A helical minibinder against a bacterial Metanogen output domain-containing protein

The starting design was an 85-residue minibinder that laid its first helix across a largely helical face of the target, a bacterial Metanogen output domain-containing protein.

Target sequence: MSERTLLRNSCYVIPMREKLSVHIRRLVLIPYLFLRYAMRRFIPTEMENSGDVVRTYVRDHEAKRTLRALGIQERDATAAIKAATYMHNLTHPLGDITEMTPQRSVRIEKHCPFARFLSPDKCRDLISGPAFRGLCEAIHPNLIHTHTEYLSGGDDMCDLVFELKE

Starting design: SVDLIKVLKDDLKFVIRSIRKWLKQLDPGSPVAKFLRKLKRAIRAAIKFLSKLIAAAGGGDPDEEDIELDRALDRDDAIDDELDR

The predicted pose of the binder on its target:
């Protein structure tokens, strides 16, 4: 049984507890993101845009919790793709991992429930891009995320790429 | 289950720490600061409620981090009461 198969099965067959965990986290996350976005007007602070809100939230809280919950001990591209798969479990359950090495991992997503509501710029700069950059920052300083094909831009899929730059 | 309640509590602890940081950077007399002090107190009450649920379900007592946060919030509440007179 391949690592890709095991990870996909984990994403498809999530215990009720884990499904509820995702929903409960979103009940707090969404109001927090709105609040933090609003606060950028009053705090002379690190944030330039709403993408920074998402990035720092993931880096400082969500990534750490996800790695712990899944027992992920690696600090490389393998850790990134496992955590990213979990974070996308509710909205993008049918993605496929096509590469999974310590230096490079790739997840392909052929369905996105938000694709017709978002542009590639918004995905890249405000939501998915910042989330996965925050994830990389939490895992390793040399880990980078790239996303070059977008369902929201008419491409055939989204490519979530994680690379450990040495 | 107890694990889900712990997840929610962890998230609220993160939010309340964020609010505490923001309050240190705001004019205490501003309407935003007043709102955040009220929100902080509401979230503290929620955290205390969740801690009771965890204990009742056999999930254990608050740890050192929880105790430290609660002490900090006691000090905050004393200051906040004076500011909101």
């Amino acid at each position: 049984m391949s690592e890709r198969t095991l990870l996909r099965n984990s994403c498809y067959v999530i215990p009720m507890r884990e499904k509820l965990s995702v929903h409960i986290r979103r009940l707090v996350l969404i109001p927090y993101l709105f609040l933090r976005y609003a606060m950028r007007r009053f705090i002379p602070t690190e944030m330039e845009n709403s993408g920074d809100v998402v990035r720092t939230y993931v880096r400082d809280h969500e990534a750490k919790r996800t790695l712990r919950a899944l027992g992920i001990q690696e600090r490389d591209a393998t850790a990134a793709i496992k955590a990213a798969t979990y974070m996308h479990n509710l909205t993008h359950p049918l993605g496929d991992i096509t590469e999974m090495t310590p230096q490079r991992s790739v997840r392909i997503e052929k369905h996105c429930p938000f694709a017709r509501f978002l542009s590639p710029d918004k995905c890249r700069d405000l939501i998915s891009g910042p989330a996965f950059r925050g994830l990389c920052e939490a895992i390793h300083p040399n880990l980078i995320h790239t996303h070059t094909e977008y369902l929201s831009g008419g491409d055939d899929m989204c490519d979530l790429v994680f690379e450990l730059k040495e | 289950s107890v694990d889900l309640i712990k997840v929610l509590k962890d998230d609220l602890k993160f939010v309340i720490r964020s609010i505490r940081k923001w309050l240190k950077q705001l004019d205490p007399g501003s309407p935003v600061a007043k709102f955040l002090r009220k929100l902080k107190r509401a979230i503290r009450a929620a955290i205390k409620f969740l801690s009771k649920l965890i204990a009742a379900a056999g999930g254990g007592d608050p740890d050192e981090e929880d105790i430290e946060l609660d002490r900090a919030l006691d000090r905050d509440d004393a200051i906040d009461d004076e500011l909101d007179r």

Near the beginning of that helix, binder Leu4, Leu8 and Leu12 met target Ile24 and Val28. Further along, binder Phe14, Val15, Ser18 and Trp22 gathered around target Tyr32, while the following loop and second helix reached target Met39, Phe42 and Ile43. Each new design was made from, and compared with, the best so far, called the incumbent. All structures and effects on binding came from computation rather than experiment.

The first design changed binder aspartate 3 to glutamate, lengthening a side chain that formed a salt bridge with target Arg17. Predicted affinity was essentially unchanged, and the mutation was not kept. Glu3 found no steady partner, suggesting that this peripheral ion pair contributed little.

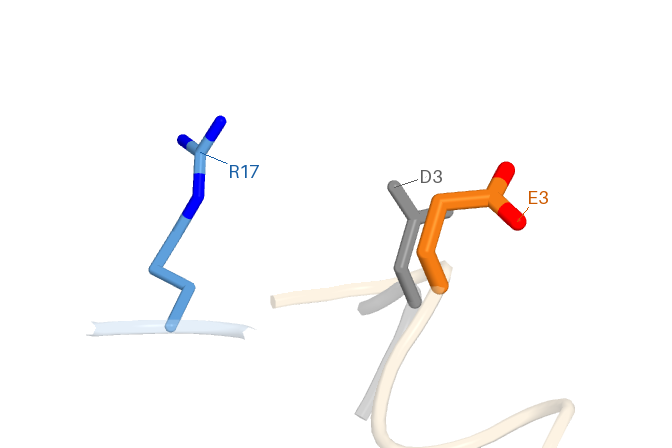
Aspartate 3 to glutamate beside target Arg17, with the old side chain in gray, the new one in orange and the target in blue. Here and below, any dashes link polar atoms that lie close in one sampled model; the text follows the consensus of the predictions, so the two can differ.

In the second helix, leucine 36, which rested on target Met39, was mutated to glutamate. The result was a large predicted loss. The binder could no longer be placed reliably on the target, perhaps because a carboxylate is costly to bury beside a nonpolar methionine.

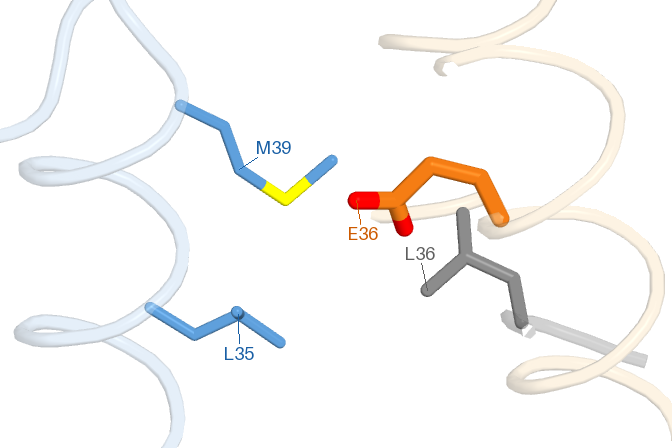
Leucine 36 to glutamate, with target Leu35 and Met39.

Aspartate 11 to methionine replaced a first-helix residue that touched target Val28, hydrogen bonded to His61 and paired with Arg65. This design performed about as well as the incumbent in silico and was not adopted. Met11 lay against target Arg25, Val28, Leu29 and Tyr57, and binder Val7 reached target Ile24, so added packing may have offset the lost polar interactions.

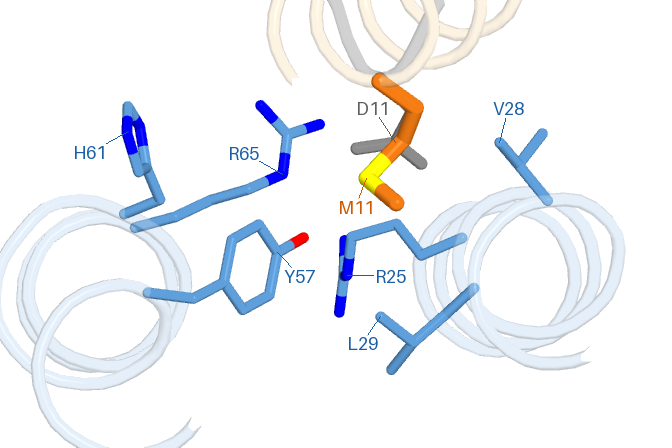
Aspartate 11 to methionine among target Arg25, Val28, Leu29, Tyr57, His61 and Arg65.

The next design combined glutamine 25 to leucine, where the first helix met target Ile43, with leucine 36 to tyrosine, opposite target Met39. It was predicted to bind far worse, and no dependable arrangement of the complex emerged. Tyrosine may have been too bulky or polar for its site, although the two mutations could not be separated.

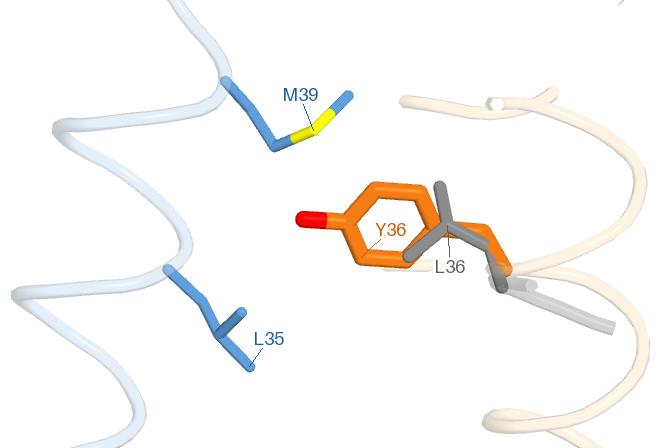
Leucine 36 to tyrosine, with target Leu35 and Met39.

Glutamine 25, the neighbour of target Ile43, was then mutated to methionine alone. This gave a predicted gain, and the design became the incumbent. Met25 still touched Ile43, while binder Leu36 gained contact with target Leu35. A flexible nonpolar chain plausibly suited the isoleucine better than an amide did in this setting.

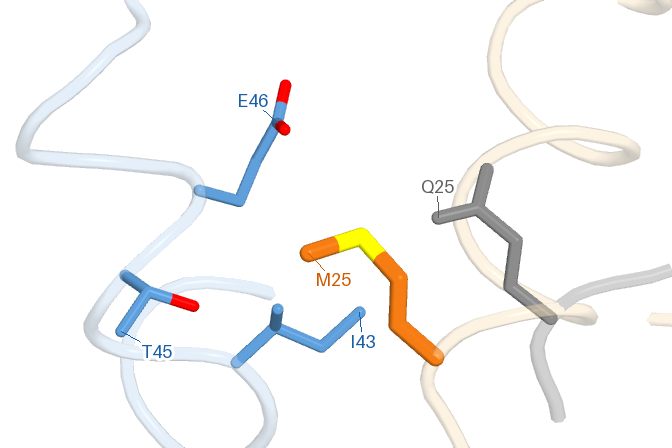
Glutamine 25 to methionine near target Ile43, Thr45 and Glu46.

Valine 7 to threonine put a hydroxyl on a first-helix side chain lying against target Arg25 and Arg65. Predicted affinity decreased. Thr7 kept both partners; binder Asp11 gained a hydrogen bond to target Tyr57 and binder Leu26 reached target Phe42, while binder Trp22 lost target Glu46. These shifts did not clearly explain the result, though a methyl may suit the arginines' aliphatic stems better.

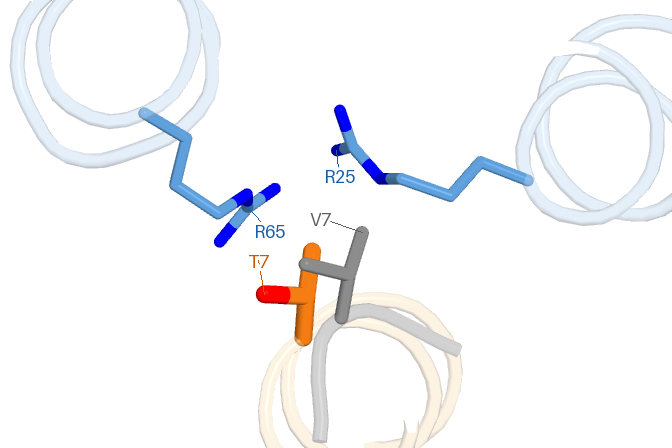
Valine 7 to threonine, with target Arg25 and Arg65.

Aspartate 11 to proline was paired with leucine 26 to phenylalanine. In the incumbent, Asp11 formed salt bridges with target Arg25 and Arg65 and touched Leu29, while Leu26, in the loop, touched target Ile43. The pair was expected to reduce affinity sharply. Pro11 met target Arg25 and Val28 without the ion pairs, Phe26 met Phe42 and Ile43, and neighbouring contacts rearranged. Proline lacks the backbone hydrogen needed within a helix and was the likelier cause, but it was not tested alone.

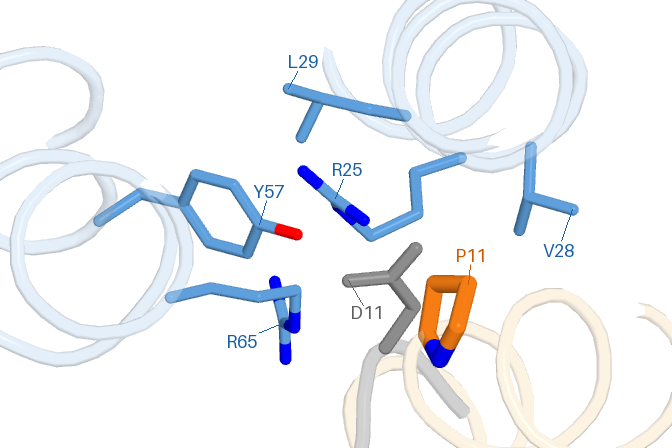
Aspartate 11 to proline among target Arg25, Val28, Leu29, Tyr57 and Arg65.

Another design changed leucine 12 to aspartate and phenylalanine 14 to valine, both in the first helix. Leu12 had covered target Val28, and Phe14 had packed against target Tyr32 and Tyr57. It underperformed badly in silico, with no trustworthy bound position. Either a charge beside Val28 or the removal of an aromatic ring could have been responsible.

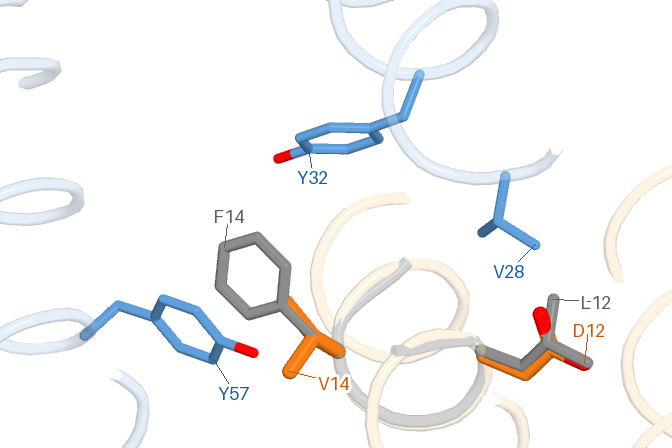
Leucine 12 to aspartate and phenylalanine 14 to valine, laid onto the earlier design's pose, with target Val28, Tyr32 and Tyr57.

Leucine 4 to tyrosine and phenylalanine 14 to tryptophan enlarged the residues facing target Ser21 and Ile24, and target Tyr32 and Tyr57, respectively. A predicted loss followed. Tyr4 hydrogen bonded to target Arg17 and kept Ser21 but left Ile24. Trp14 retained both tyrosines and added target Val53, while binder Leu36 lost target Leu35. The larger rings may have shifted the helix unfavorably despite their new contacts.

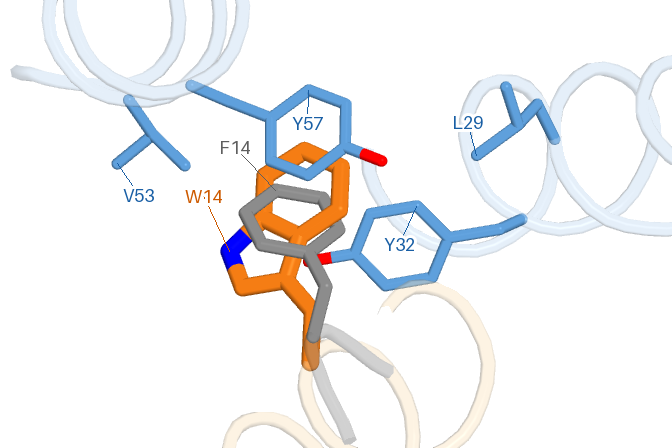
Phenylalanine 14 to tryptophan among target Leu29, Tyr32, Val53 and Tyr57.

Late in the first helix, lysine 21 to valine removed a salt bridge with target Glu46, and methionine 25 to glutamine restored the original neighbour of target Ile43. Predicted affinity increased greatly, and this design became the incumbent. Val21 settled against target Asn49, and Gln25 stayed on Ile43. Further back, binder Asp10 packed against target Tyr57 and binder Asp11 hydrogen bonded to it, although binder Leu4 and Leu36 lost target Ile24 and Leu35, respectively. With Gln25 restored, only Val21 distinguished this design from the start, so the advance over the start belonged to valine. Its compact side chain may have let the helix seat better.

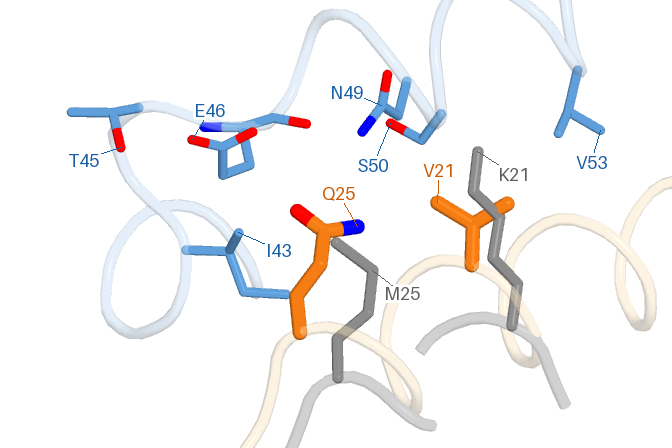
Lysine 21 to valine and methionine 25 to glutamine, with target Ile43, Thr45, Glu46, Asn49, Ser50 and Val53.

Leucine 4 to isoleucine and aspartate 10 to proline were then introduced together. Leu4 had touched target Ser21, while Asp10 had lain against target Tyr57 and paired with Arg65. The design was predicted to bind worse. Ile4 moved to target Leu20 and Ile24, Pro10 only grazed its former partners, and binder Asp11 lost its backbone hydrogen bond to Tyr57 and came near the like-charged target Glu62. A disturbed helix and the missing ion pair were plausible causes, though isoleucine may have contributed.

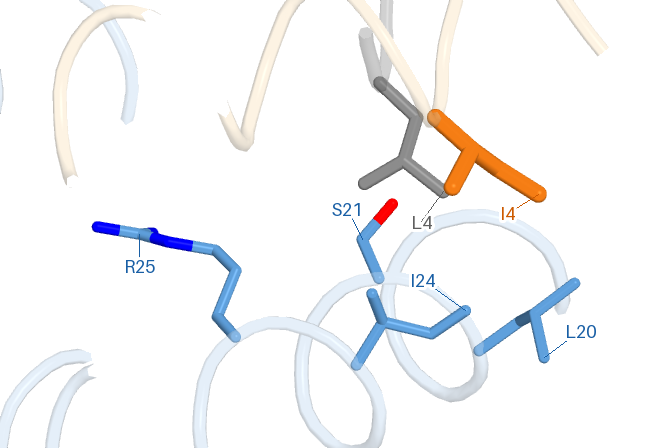
Leucine 4 to isoleucine near target Leu20, Ser21, Ile24 and Arg25.

Lysine 48 to aspartate and isoleucine 79 to valine altered residues in the second and third helices that had no lasting contact with the target. Predicted affinity hardly moved, and the incumbent stayed. Neither new side chain engaged the target, which probably explained why even a charge reversal was tolerated.

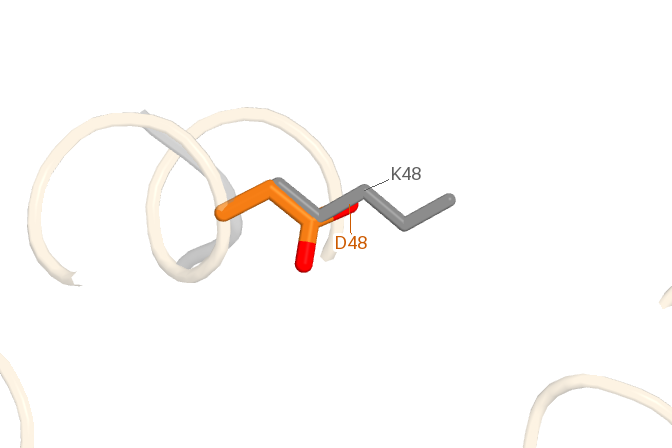
Lysine 48 to aspartate, with no target residue close enough to be drawn.

Leucine 36 to asparagine placed a neutral amide of similar size opposite target Met39. It was expected to reduce affinity severely, and the binding arrangement became uncertain. Since glutamate had fared similarly, charge alone seemed an insufficient explanation. Leucine probably supplied nonpolar packing against Met39, within the binder's own fold, or both.

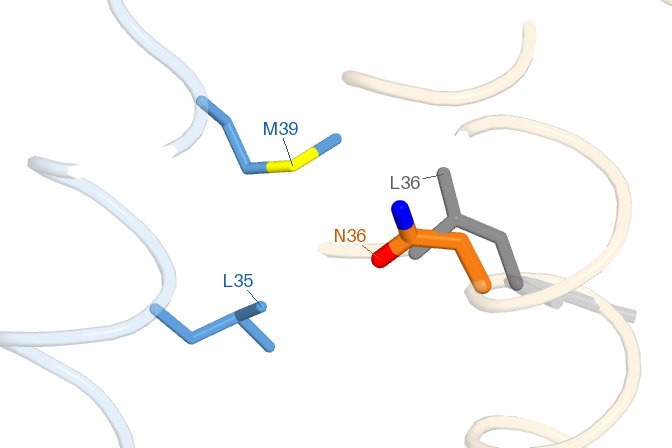
Leucine 36 to asparagine, with target Leu35 and Met39.

Tryptophan 22 to phenylalanine was combined with leucine 36 to alanine. Trp22 had spanned target Tyr32, Leu35, Arg36, Met39, Ile43 and Ser50, and Leu36 had shared Met39 with it. This design fell far below the incumbent in silico and yielded no reliable complex. Shrinking both residues may have hollowed out the packing around Met39, though their separate effects remained unknown.

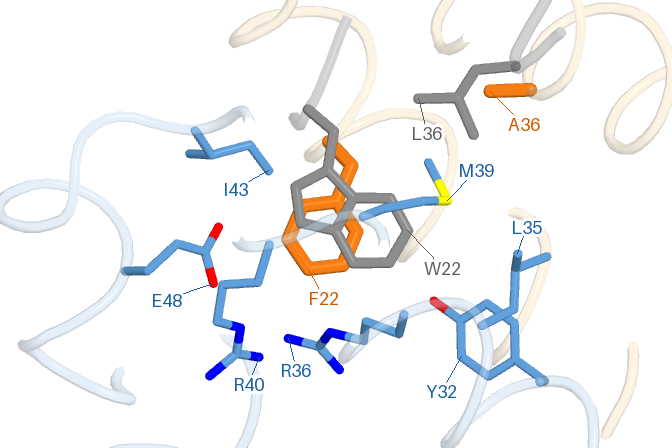
Tryptophan 22 to phenylalanine and leucine 36 to alanine, with target Tyr32, Leu35, Arg36, Met39, Arg40, Ile43 and Glu48.

Phenylalanine 14 to glutamine exchanged the ring lying among target Tyr32, Val53, Val54 and Tyr57 for a polar chain. The predicted loss was large. Gln14 merely brushed Tyr32, binder Asp10 lost target Tyr57 and Arg65, and binder Asp11 lost its backbone hydrogen bond to Tyr57. The ring apparently both filled a hydrophobic site and held the preceding turn in place.

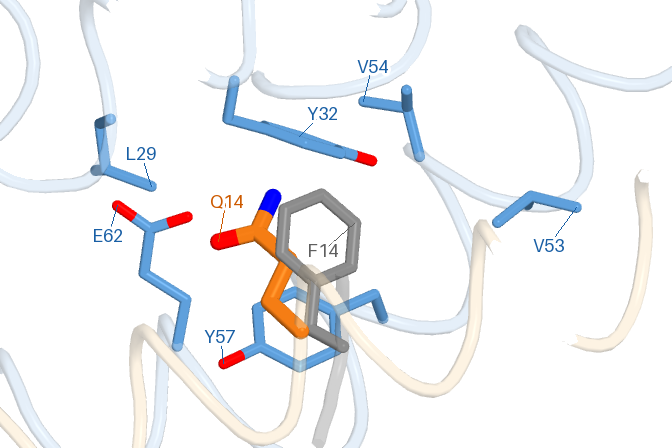
Phenylalanine 14 to glutamine among target Leu29, Tyr32, Val53, Val54, Tyr57 and Glu62.

Aspartate 10 to isoleucine and aspartate 11 to valine removed adjacent charges. Asp10 had paired with target Arg65 and Asp11 with target Arg25, and both had engaged Tyr57. Predicted affinity decreased. Ile10 packed against target Tyr57 and His61, and Val11 against Arg25, Val28 and Leu29. Methionine had earlier been tolerated at position 11, so the cost may have come from losing both acids together, or from adjacent beta-branched residues straining the helix.

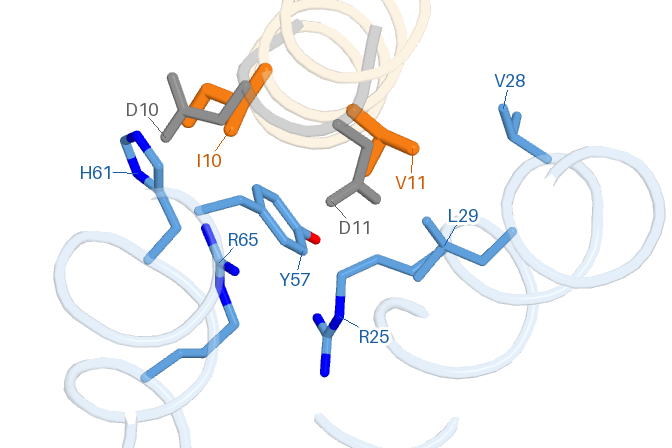
Aspartate 10 to isoleucine and aspartate 11 to valine, with target Arg25, Val28, Leu29, Tyr57, His61 and Arg65.

The best design overall was the one carrying Val21 and the restored Gln25. It differed from the start only by lysine 21 to valine, yet was predicted to bind far better, with a confidently modelled interface.

Final design: SVDLIKVLKDDLKFVIRSIRVWLKQLDPGSPVAKFLRKLKRAIRAAIKFLSKLIAAAGGGDPDEEDIELDRALDRDDAIDDELDR

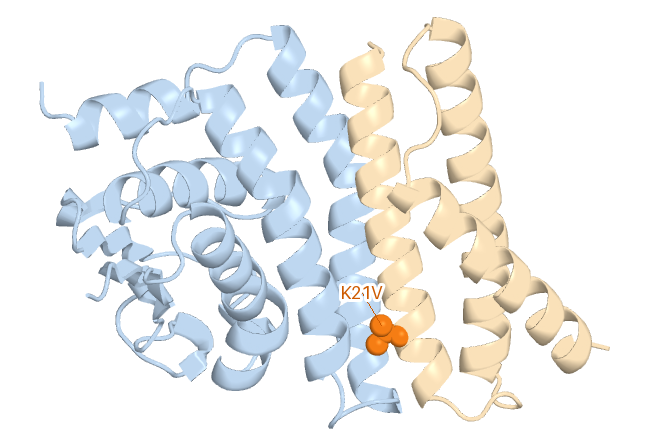
The final complex, with the target in pale blue, the binder in pale orange and the side chain that differs from the start as orange spheres.

Taken together, the predictions favored a hydrophobic core built on binder Phe14, among target Tyr32, Val53, Val54 and Tyr57, and binder Leu36, against target Met39. Single polar replacements at either position caused large predicted losses. Trp22 made broad contacts between them and Leu12 covered target Val28, although each was mutated only alongside another residue. At position 21, compact valine against target Asn49 was preferred to lysine paired with Glu46. Position 25, beside target Ile43, accepted glutamine; methionine helped in the presence of Lys21 but was not tested with Val21.

Near target Arg25, Tyr57 and Arg65, the predictions favored valine over threonine at binder position 7 and the retention of the aspartates at 10 and 11, although methionine could stand in at 11 in the starting design. Positions 3, 48 and 79 tolerated the changes tried. The patterns to avoid were polar residues in the hydrophobic core and, on the evidence of paired mutations only, prolines in the first helix, smaller side chains around target Met39, and larger rings at binder positions 4 and 14.